# An antibody Fv against a TF-B3 domain protein from Crotonoideae

The starting design was an antibody Fv that sat across an acidic loop and the neighboring strands of a TF-B3 domain-containing protein from Crotonoideae. All structures and binding outcomes here are computational predictions, not measurements.

Target: MKFEMLFRKKLTDTDVKYRMVVPMDNYRDAFQIPEGDFSEEIDVIDMDDDSVKKFNCSKRRKGHPKPVFCKGWISFVKEKHLVAGDEVTFYKEEDETGRIRIKVQSQKIQCLLFGVDLRDAVRNATYFRQQTK

Starting Fv: VH: DVQLQESGPSLVKPSQTLSLTCSVTGDSITRAYWSWIRKFPGNRLEYMGYVSYDGFTYYNPSLKSRISITRDTSKNQYYLDLNSVTTEDTATYYCANGGMEYWGQGTLVTVSA VL: DIVLTQSPATLSVTPGNSVSLSCRASQSVGDYLHWYQQKSHESPRLLIKYAKTRESGIPSRFRGRGRGTRFRLSINSVETEDFGMYFCQQKYNSHRTFGGGTKLEIK

Co-folded model of the target and the binder:
Amino acid sequence: MKFEMLFRKKLTDTDVKYRMVVPMDNYRDAFQIPEGDFSEEIDVIDMDDDSVKKFNCSKRRKGHPKPVFCKGWISFVKEKHLVAGDEVTFYKEEDETGRIRIKVQSQKIQCLLFGVDLRDAVRNATYFRQQTK
Amino acid sequence: DVQLQESGPSLVKPSQTLSLTCSVTGDSITRAYWSWIRKFPGNRLEYMGYVSYDGFTYYNPSLKSRISITRDTSKNQYYLDLNSVTTEDTATYYCANGGMEYWGQGTLVTVSA
Amino acid sequence: DIVLTQSPATLSVTPGNSVSLSCRASQSVGDYLHWYQQKSHESPRLLIKYAKTRESGIPSRFRGRGRGTRFRLSINSVETEDFGMYFCQQKYNSHRTFGGGTKLEIK
Repeated sequence: MKFEMLFRKKLTDTDVKYRMVVPMDNYRDAFQIPEGDFSEEIDVIDMDDDSVKKFNCSKRRKGHPKPVFCKGWISFVKEKHLVAGDEVTFYKEEDETGRIRIKVQSQKIQCLLFGVDLRDAVRNATYFRQQTK
Repeated sequence: DVQLQESGPSLVKPSQTLSLTCSVTGDSITRAYWSWIRKFPGNRLEYMGYVSYDGFTYYNPSLKSRISITRDTSKNQYYLDLNSVTTEDTATYYCANGGMEYWGQGTLVTVSA
Repeated sequence: DIVLTQSPATLSVTPGNSVSLSCRASQSVGDYLHWYQQKSHESPRLLIKYAKTRESGIPSRFRGRGRGTRFRLSINSVETEDFGMYFCQQKYNSHRTFGGGTKLEIK
């Protein structure tokens, strides 16, 4: 089984709220996208649970020279509770049947204060309110 | 939440086919990979294989000549067939989702004359 | 095939003490190494994914570490509910190999 990293990205505020810019030059080969303007649905497997997600990949010439994931991507961000500063890594895998699979691994970046992960504390605002004098 | 339940016979005679069903509730089997795993006496776990969200299969090479994993998307079920069983196939059989966070309760299948 | 070797096979501990369980891979699996607990008459329970990340609901006394070929699961201040089998598993490839297991038992 061949396993190739396509890109790794630290998510920006825009990436988690609106759309993620795909930071790679060879995206057409990786996602099998034809030349020109496009809007294509890409199957992406979540490496956490092997569920399939469907990200719409599109390119706009002005303002966005590289493609973006928008539809499906934002749903994934909400499902995984991703925030700015978290990372995603995309892989291309050729499985045993010769099929090409696109996979994503999401990774939450820990931030500790007094032994407590700040991202958990922010998501659970009750904890911080209980600690405030 | 995803729930999985194994069903099938608890006793199979040598040389017969062991056939099990996994019934999945809480998600469509077309949205993930789905696995079969077995546990032998002595607590050894063996990954048997999977069926993908789009119907392709992977089989453990040690079982490849005897195993078949199939599915019925209209029933939201997937199946294990293991041919030509011997007493060495006595095990507890589990179905699980692709990430193996959700497991069935397991079903003990004994292969005995 | 990627072979996972767990040691020790059996680990006897008095509750309240801490233990460390080892898992060694025959080739690099990056961080695609997971830990499961299985108690008698129960299904396996995912404890740690990606070598270090605790699954939701898993107590903080369980900590994973490692990358590549050498991995450890630590249990600080073992509780009576922790006794049972512990398995490592790789998801680096479709074979999804399990280790042979470590039995954690009361001393």

Numbering runs sequentially along each chain, without an antibody scheme. Binder residues carry VH or VL, and unprefixed residues belong to the target.

VH R31, VH Y33 and VH G99 made backbone-to-backbone hydrogen bonds with V52, D50 and D49, respectively. Beside them, VH Y53 hydrogen-bonded to D43 and R101, and VH D54 formed salt bridges with R99 and R101. From the other side, VL K91 and VL R96 paired with D50, VL Y50 hydrogen-bonded to the loop at M47 and D48, and VL Y32 rested against F3 and M47.

## CDR-H3 and the acidic loop

The first mutant, VH S52T/E101Q, was strongly favored by the calculation. VH E101 had lain against D49, putting like charges close together. Glutamine kept that packing, dropped the charge and hydrogen-bonded to the backbone of D48. VH residue 52 only grazed R101 as either serine or threonine.

Relief of repulsion is the likeliest explanation, although neither substitution was tested alone. The gain came despite the loss of the VH D54 salt bridge to R99 and the VL S94 hydrogen bond to E96, and despite VL R96 ending up near the similarly charged K103. This became the best design so far.

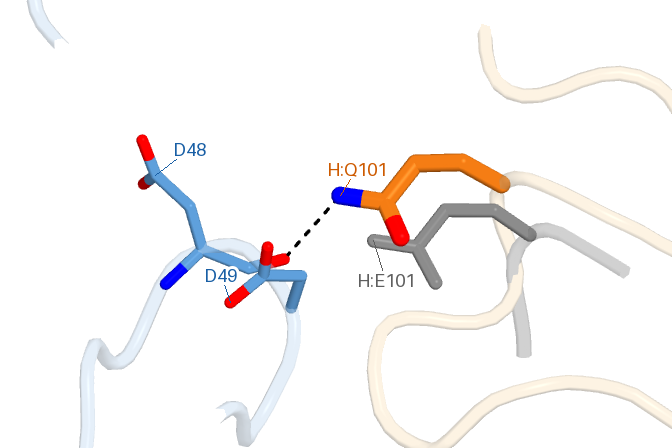
VH E101Q beside target D48 and D49, with the old side chain gray, the new one orange and target residues blue. Here and below, any dashes link polar atoms that lie close in one sampled model; some don't hold up in repeat predictions, and the text doesn't count them.

With VH G99R/Q101R, predicted binding was much weaker. The backbone of VH G99 had bonded to D49, and VH Q101 had touched both D48 and D49. The mutant could not be placed reliably, so its new contacts are unknown. Arginines look attractive beside aspartates, but these long side chains may not have fitted where the loops approach so closely. Both were discarded.

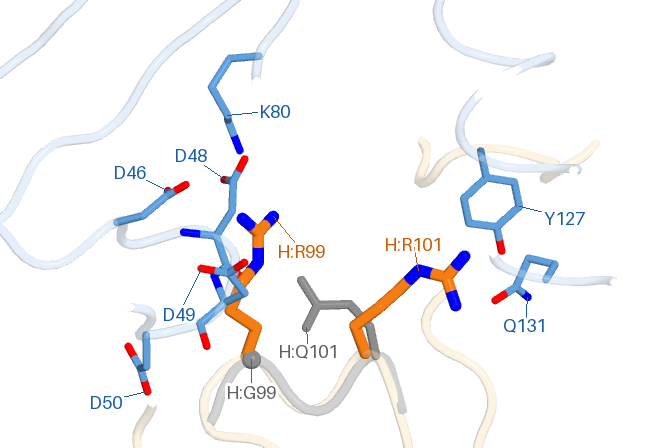
VH G99R/Q101R overlaid on the earlier design's pose, with target D46, D48, D49, D50 and K80 among the residues drawn.

## Around the D50–V52 strand and the target arginines

VH A32R/Y53L was predicted to be highly deleterious. VH A32 had fitted against S51, while VH Y53 had covered D43, I45 and V52 and hydrogen-bonded to D43 and R101. No dependable binding mode emerged. Leucine cannot make those hydrogen bonds, and arginine needs far more room than alanine, so either could have been responsible.

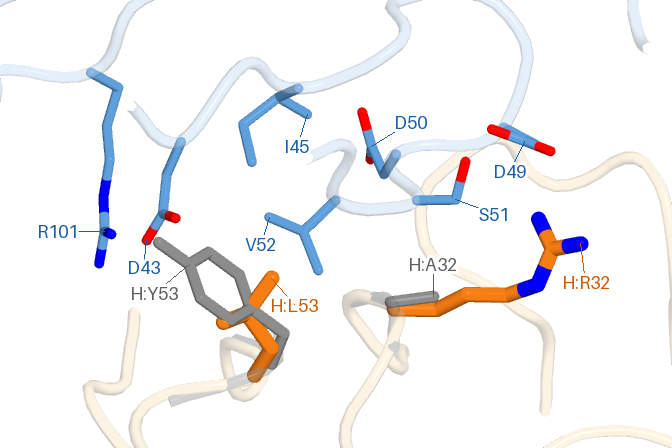
VH A32R/Y53L on the earlier design's pose, near target D43, I45, S51, V52 and R101.

The calculation also strongly disfavored VH A32W/F56H, leaving its orientation uncertain. Tryptophan put a large ring system where a methyl group had met S51, and histidine replaced the phenyl ring lying against R99 with a smaller, more polar one. Crowding at the strand is plausible, but it cannot be separated from poorer packing on the arginine.

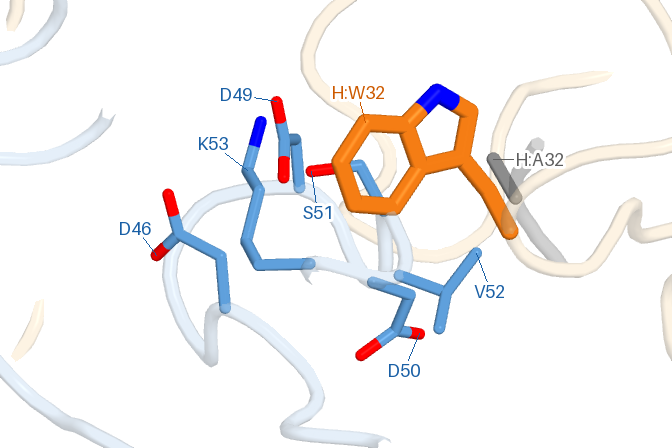
VH A32W superimposed on the earlier design's pose, facing target D49, D50, S51, V52 and K53.

Combining VH Y50F with VL K91S made predicted binding far weaker. VH Y50 had no consistent contact with the target, and VL K91 only brushed M47 and D50 in the best design so far. Those contacts hardly explain the result, and the mutant gave no trustworthy complex to inspect. The lysine had paired with D50 in the starting design, so its charge may have mattered.

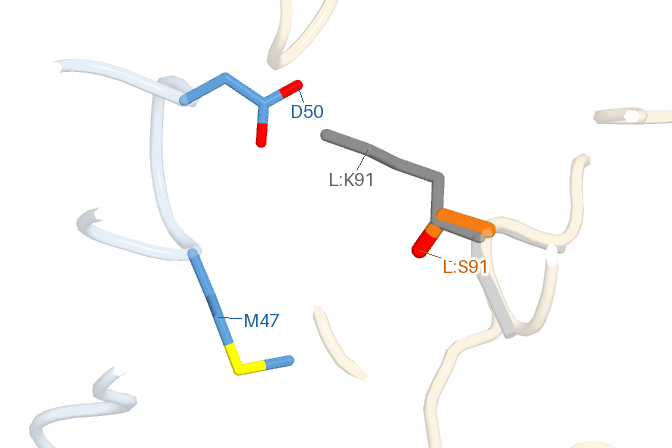
VL K91S placed on the earlier design's pose, next to target M47 and D50.

VH Y53F/Q101N looked conservative, yet it too was strongly disfavored by the calculation. Phenylalanine retained the ring but lacked the hydroxyl for bonding to D43 and R101. Asparagine retained the amide but had less reach toward the D48 backbone. The docking was unresolved, so lost hydrogen bonding at either site remains an inference.

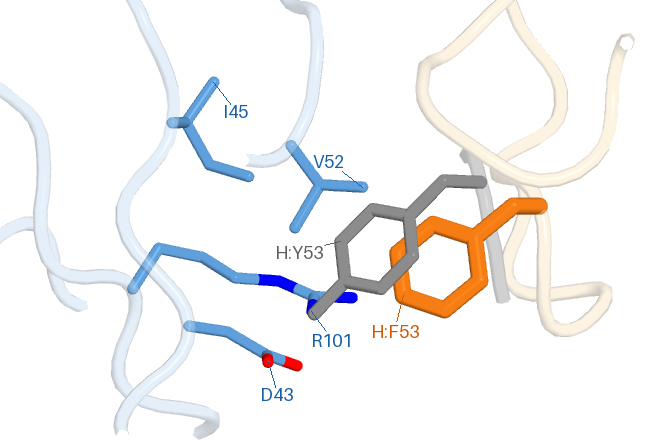
VH Y53F mapped onto the earlier design's pose, among target D43, I45, V52 and R101.

For VH Y33I/Y53T, the predicted effect was severely deleterious, again without a well-defined complex. VH Y33 had lain against D50 and bonded to it through the backbone. Isoleucine could in principle keep that bond, but it has a different shape, and threonine is probably too short to span the surface covered by VH Y53. Every replacement of that tyrosine fared badly, though always with a second substitution.

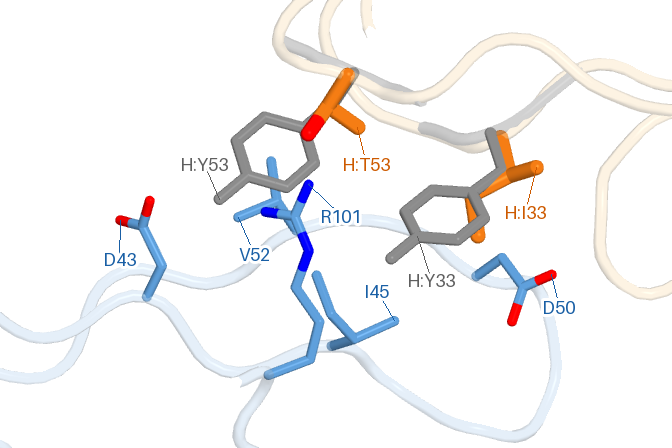
VH Y33I/Y53T laid over the earlier design's pose, with target D43, I45, D50, V52 and R101.

With VH D54L/F56L, predicted binding fell sharply. The aspartate had formed a salt bridge with R101, and the phenylalanine had leaned on R99. The model found no convincing placement for the mutant. Leucines offer arginine neither a countercharge nor an aromatic face, which may explain why greasier chemistry did not suit this patch. The best design so far remained VH S52T/E101Q.

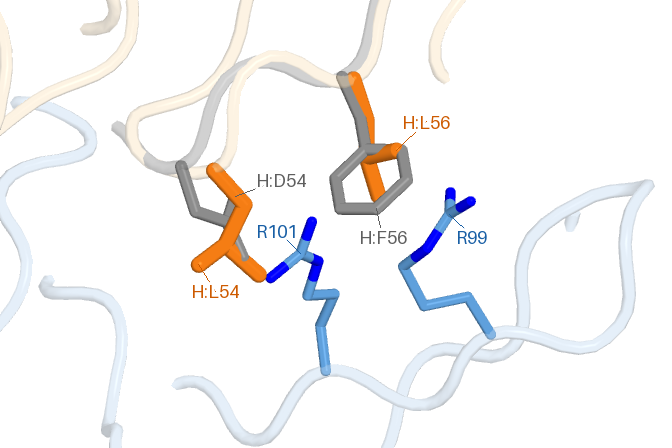
VH D54L/F56L set on the earlier design's pose, opposite target R99 and R101.

## CDR-H3 and the VL loops

VH M100L with VL Y92H was predicted to be beneficial. VH residue 100 had no persistent target contact before or after, and VL residue 92 just skimmed F3 with either ring. The contacts do not explain the gain. An effect on loop conformation is possible, but neither substitution can be credited alone. Both were carried forward.

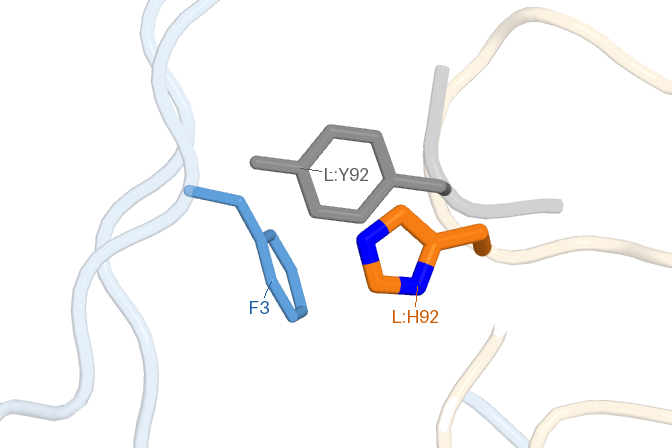
VL Y92H beside target F3.

The single substitution VH N97Y was disfavored by the calculation. Asparagine had scarcely reached D49, whereas tyrosine packed against it. Meanwhile, VL K91 lost a hydrogen bond to the M47 backbone. The larger ring may have shifted how the acidic loop sat between the chains, suggesting that added contact can carry a cost elsewhere. The asparagine stayed.

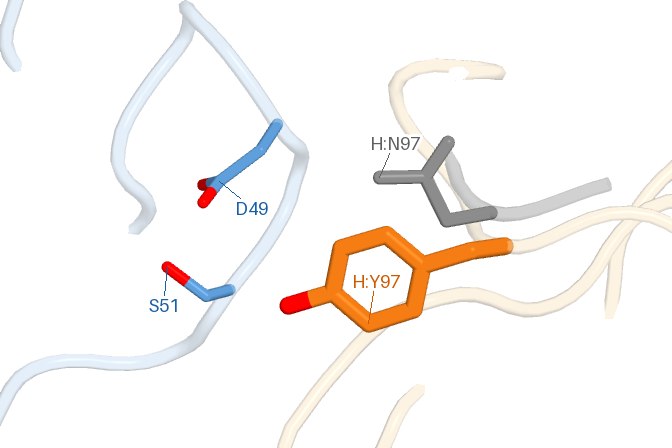
VH N97Y near target D49 and S51.

Pairing VH G98Q with VL D31Y gave much weaker predicted binding. The glycine had been in marginal contact with D49 and D50, and the aspartate with Q105. Both replacements added bulk, and no reliable arrangement was obtained. The glycine may have provided clearance or a backbone shape that CDR-H3 needed, but the tyrosine could equally have been at fault. Neither was kept.

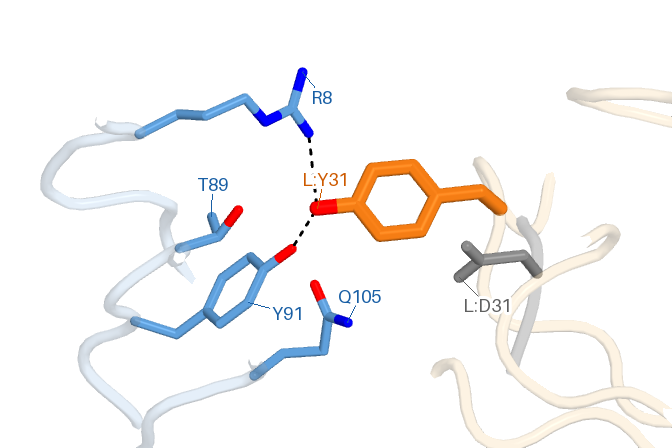
VL D31Y with target R8, T89, Y91 and Q105.

VL Y32L, on its own, strengthened predicted binding. Tyrosine had packed against F3 and M47 and hydrogen-bonded to target Y91 and Q105. Leucine kept the hydrophobic packing and gave up those bonds. Its neighbors adjusted: VL D31 now hydrogen-bonded to Q105, and VL H92 settled against F3, although VL R67 came near the like-charged R8.

The smaller side chain may have let the surrounding loops fit better, with the aspartate taking over at Q105. This mutant became the best design so far.

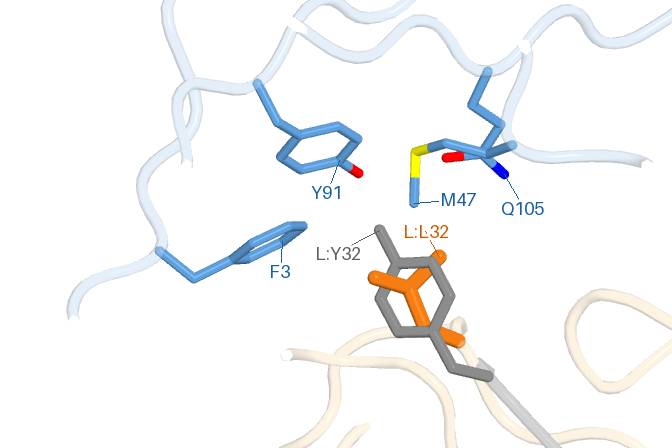
VL Y32L among target F3, M47, Y91 and Q105.

## The VH backbone contacts

VH R31L/A32N was predicted to be deleterious. Leucine preserved the backbone bond to V52, while asparagine kept the packing on S51 and added a hydrogen bond to the D49 backbone. VL S94, however, lost its contact with M1. The local contacts do not account for the decline. Removing a positive charge near an acidic surface, or enlarging the alanine, might have contributed. The pair was dropped.

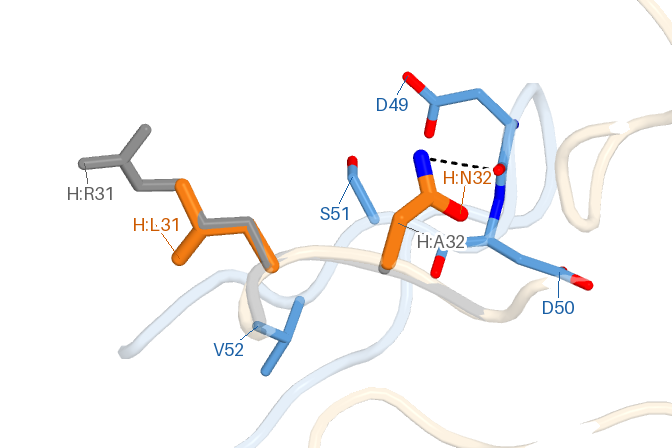
VH R31L/A32N along target D49, D50, S51 and V52.

With VH G99L alone, predicted binding was weaker. Glycine had made a backbone bond with D49, whereas leucine bonded to the D48 backbone and packed against that residue. The switch suggests that adding a side chain disturbed the alignment of the two loops, which would also fit the earlier arginine mutant. Glycine was retained.

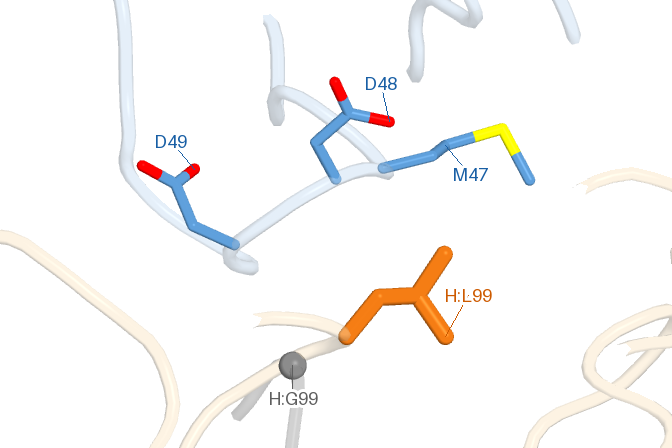
VH G99L next to target M47, D48 and D49.

## The assembled interface

The best design overall carried VH S52T/M100L/E101Q and VL Y32L/Y92H. Its predicted binding was much stronger than that of the starting Fv, and its interface was modelled with confidence.

Final Fv: VH: DVQLQESGPSLVKPSQTLSLTCSVTGDSITRAYWSWIRKFPGNRLEYMGYVTYDGFTYYNPSLKSRISITRDTSKNQYYLDLNSVTTEDTATYYCANGGLQYWGQGTLVTVSA VL: DIVLTQSPATLSVTPGNSVSLSCRASQSVGDLLHWYQQKSHESPRLLIKYAKTRESGIPSRFRGRGRGTRFRLSINSVETEDFGMYFCQQKHNSHRTFGGGTKLEIK

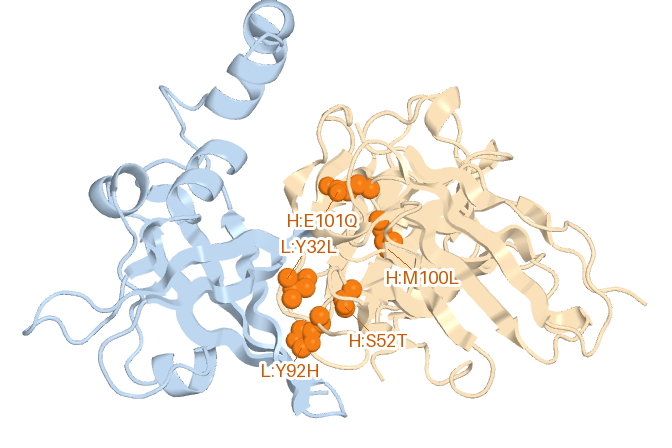
The final complex, with the target pale blue, the binder pale orange and side chains that differ from the start as orange spheres.

## What this target wants

The predictions favor a close fit along M47–V52, held by backbone bonds from VH R31, VH Y33 and VH G99 and by the hydrogen bonds of VL Y50. Nearby, they favor glycine at VH 99, asparagine over tyrosine at VH 97, and probably small residues at VH 32 and VH 98.

Charge appears to need careful placement. In the final model, VL K91 and VL R96 paired with D50, and VL K49 with D48, while neutral glutamine suited VH 101 beside D49. The patch formed by D43, I45, R99 and R101 seems to want tyrosine at VH 53, an acid at VH 54 and phenylalanine at VH 56, though that evidence came from paired substitutions. Against F3 and M47, the calculation preferred leucine to tyrosine at VL 32, with VL D31 bonding to Q105.

The predictions argue against placing an acid beside D49, crowding the acidic loop with bulky side chains (even positive ones), and stripping the polar and aromatic groups from CDR-H2.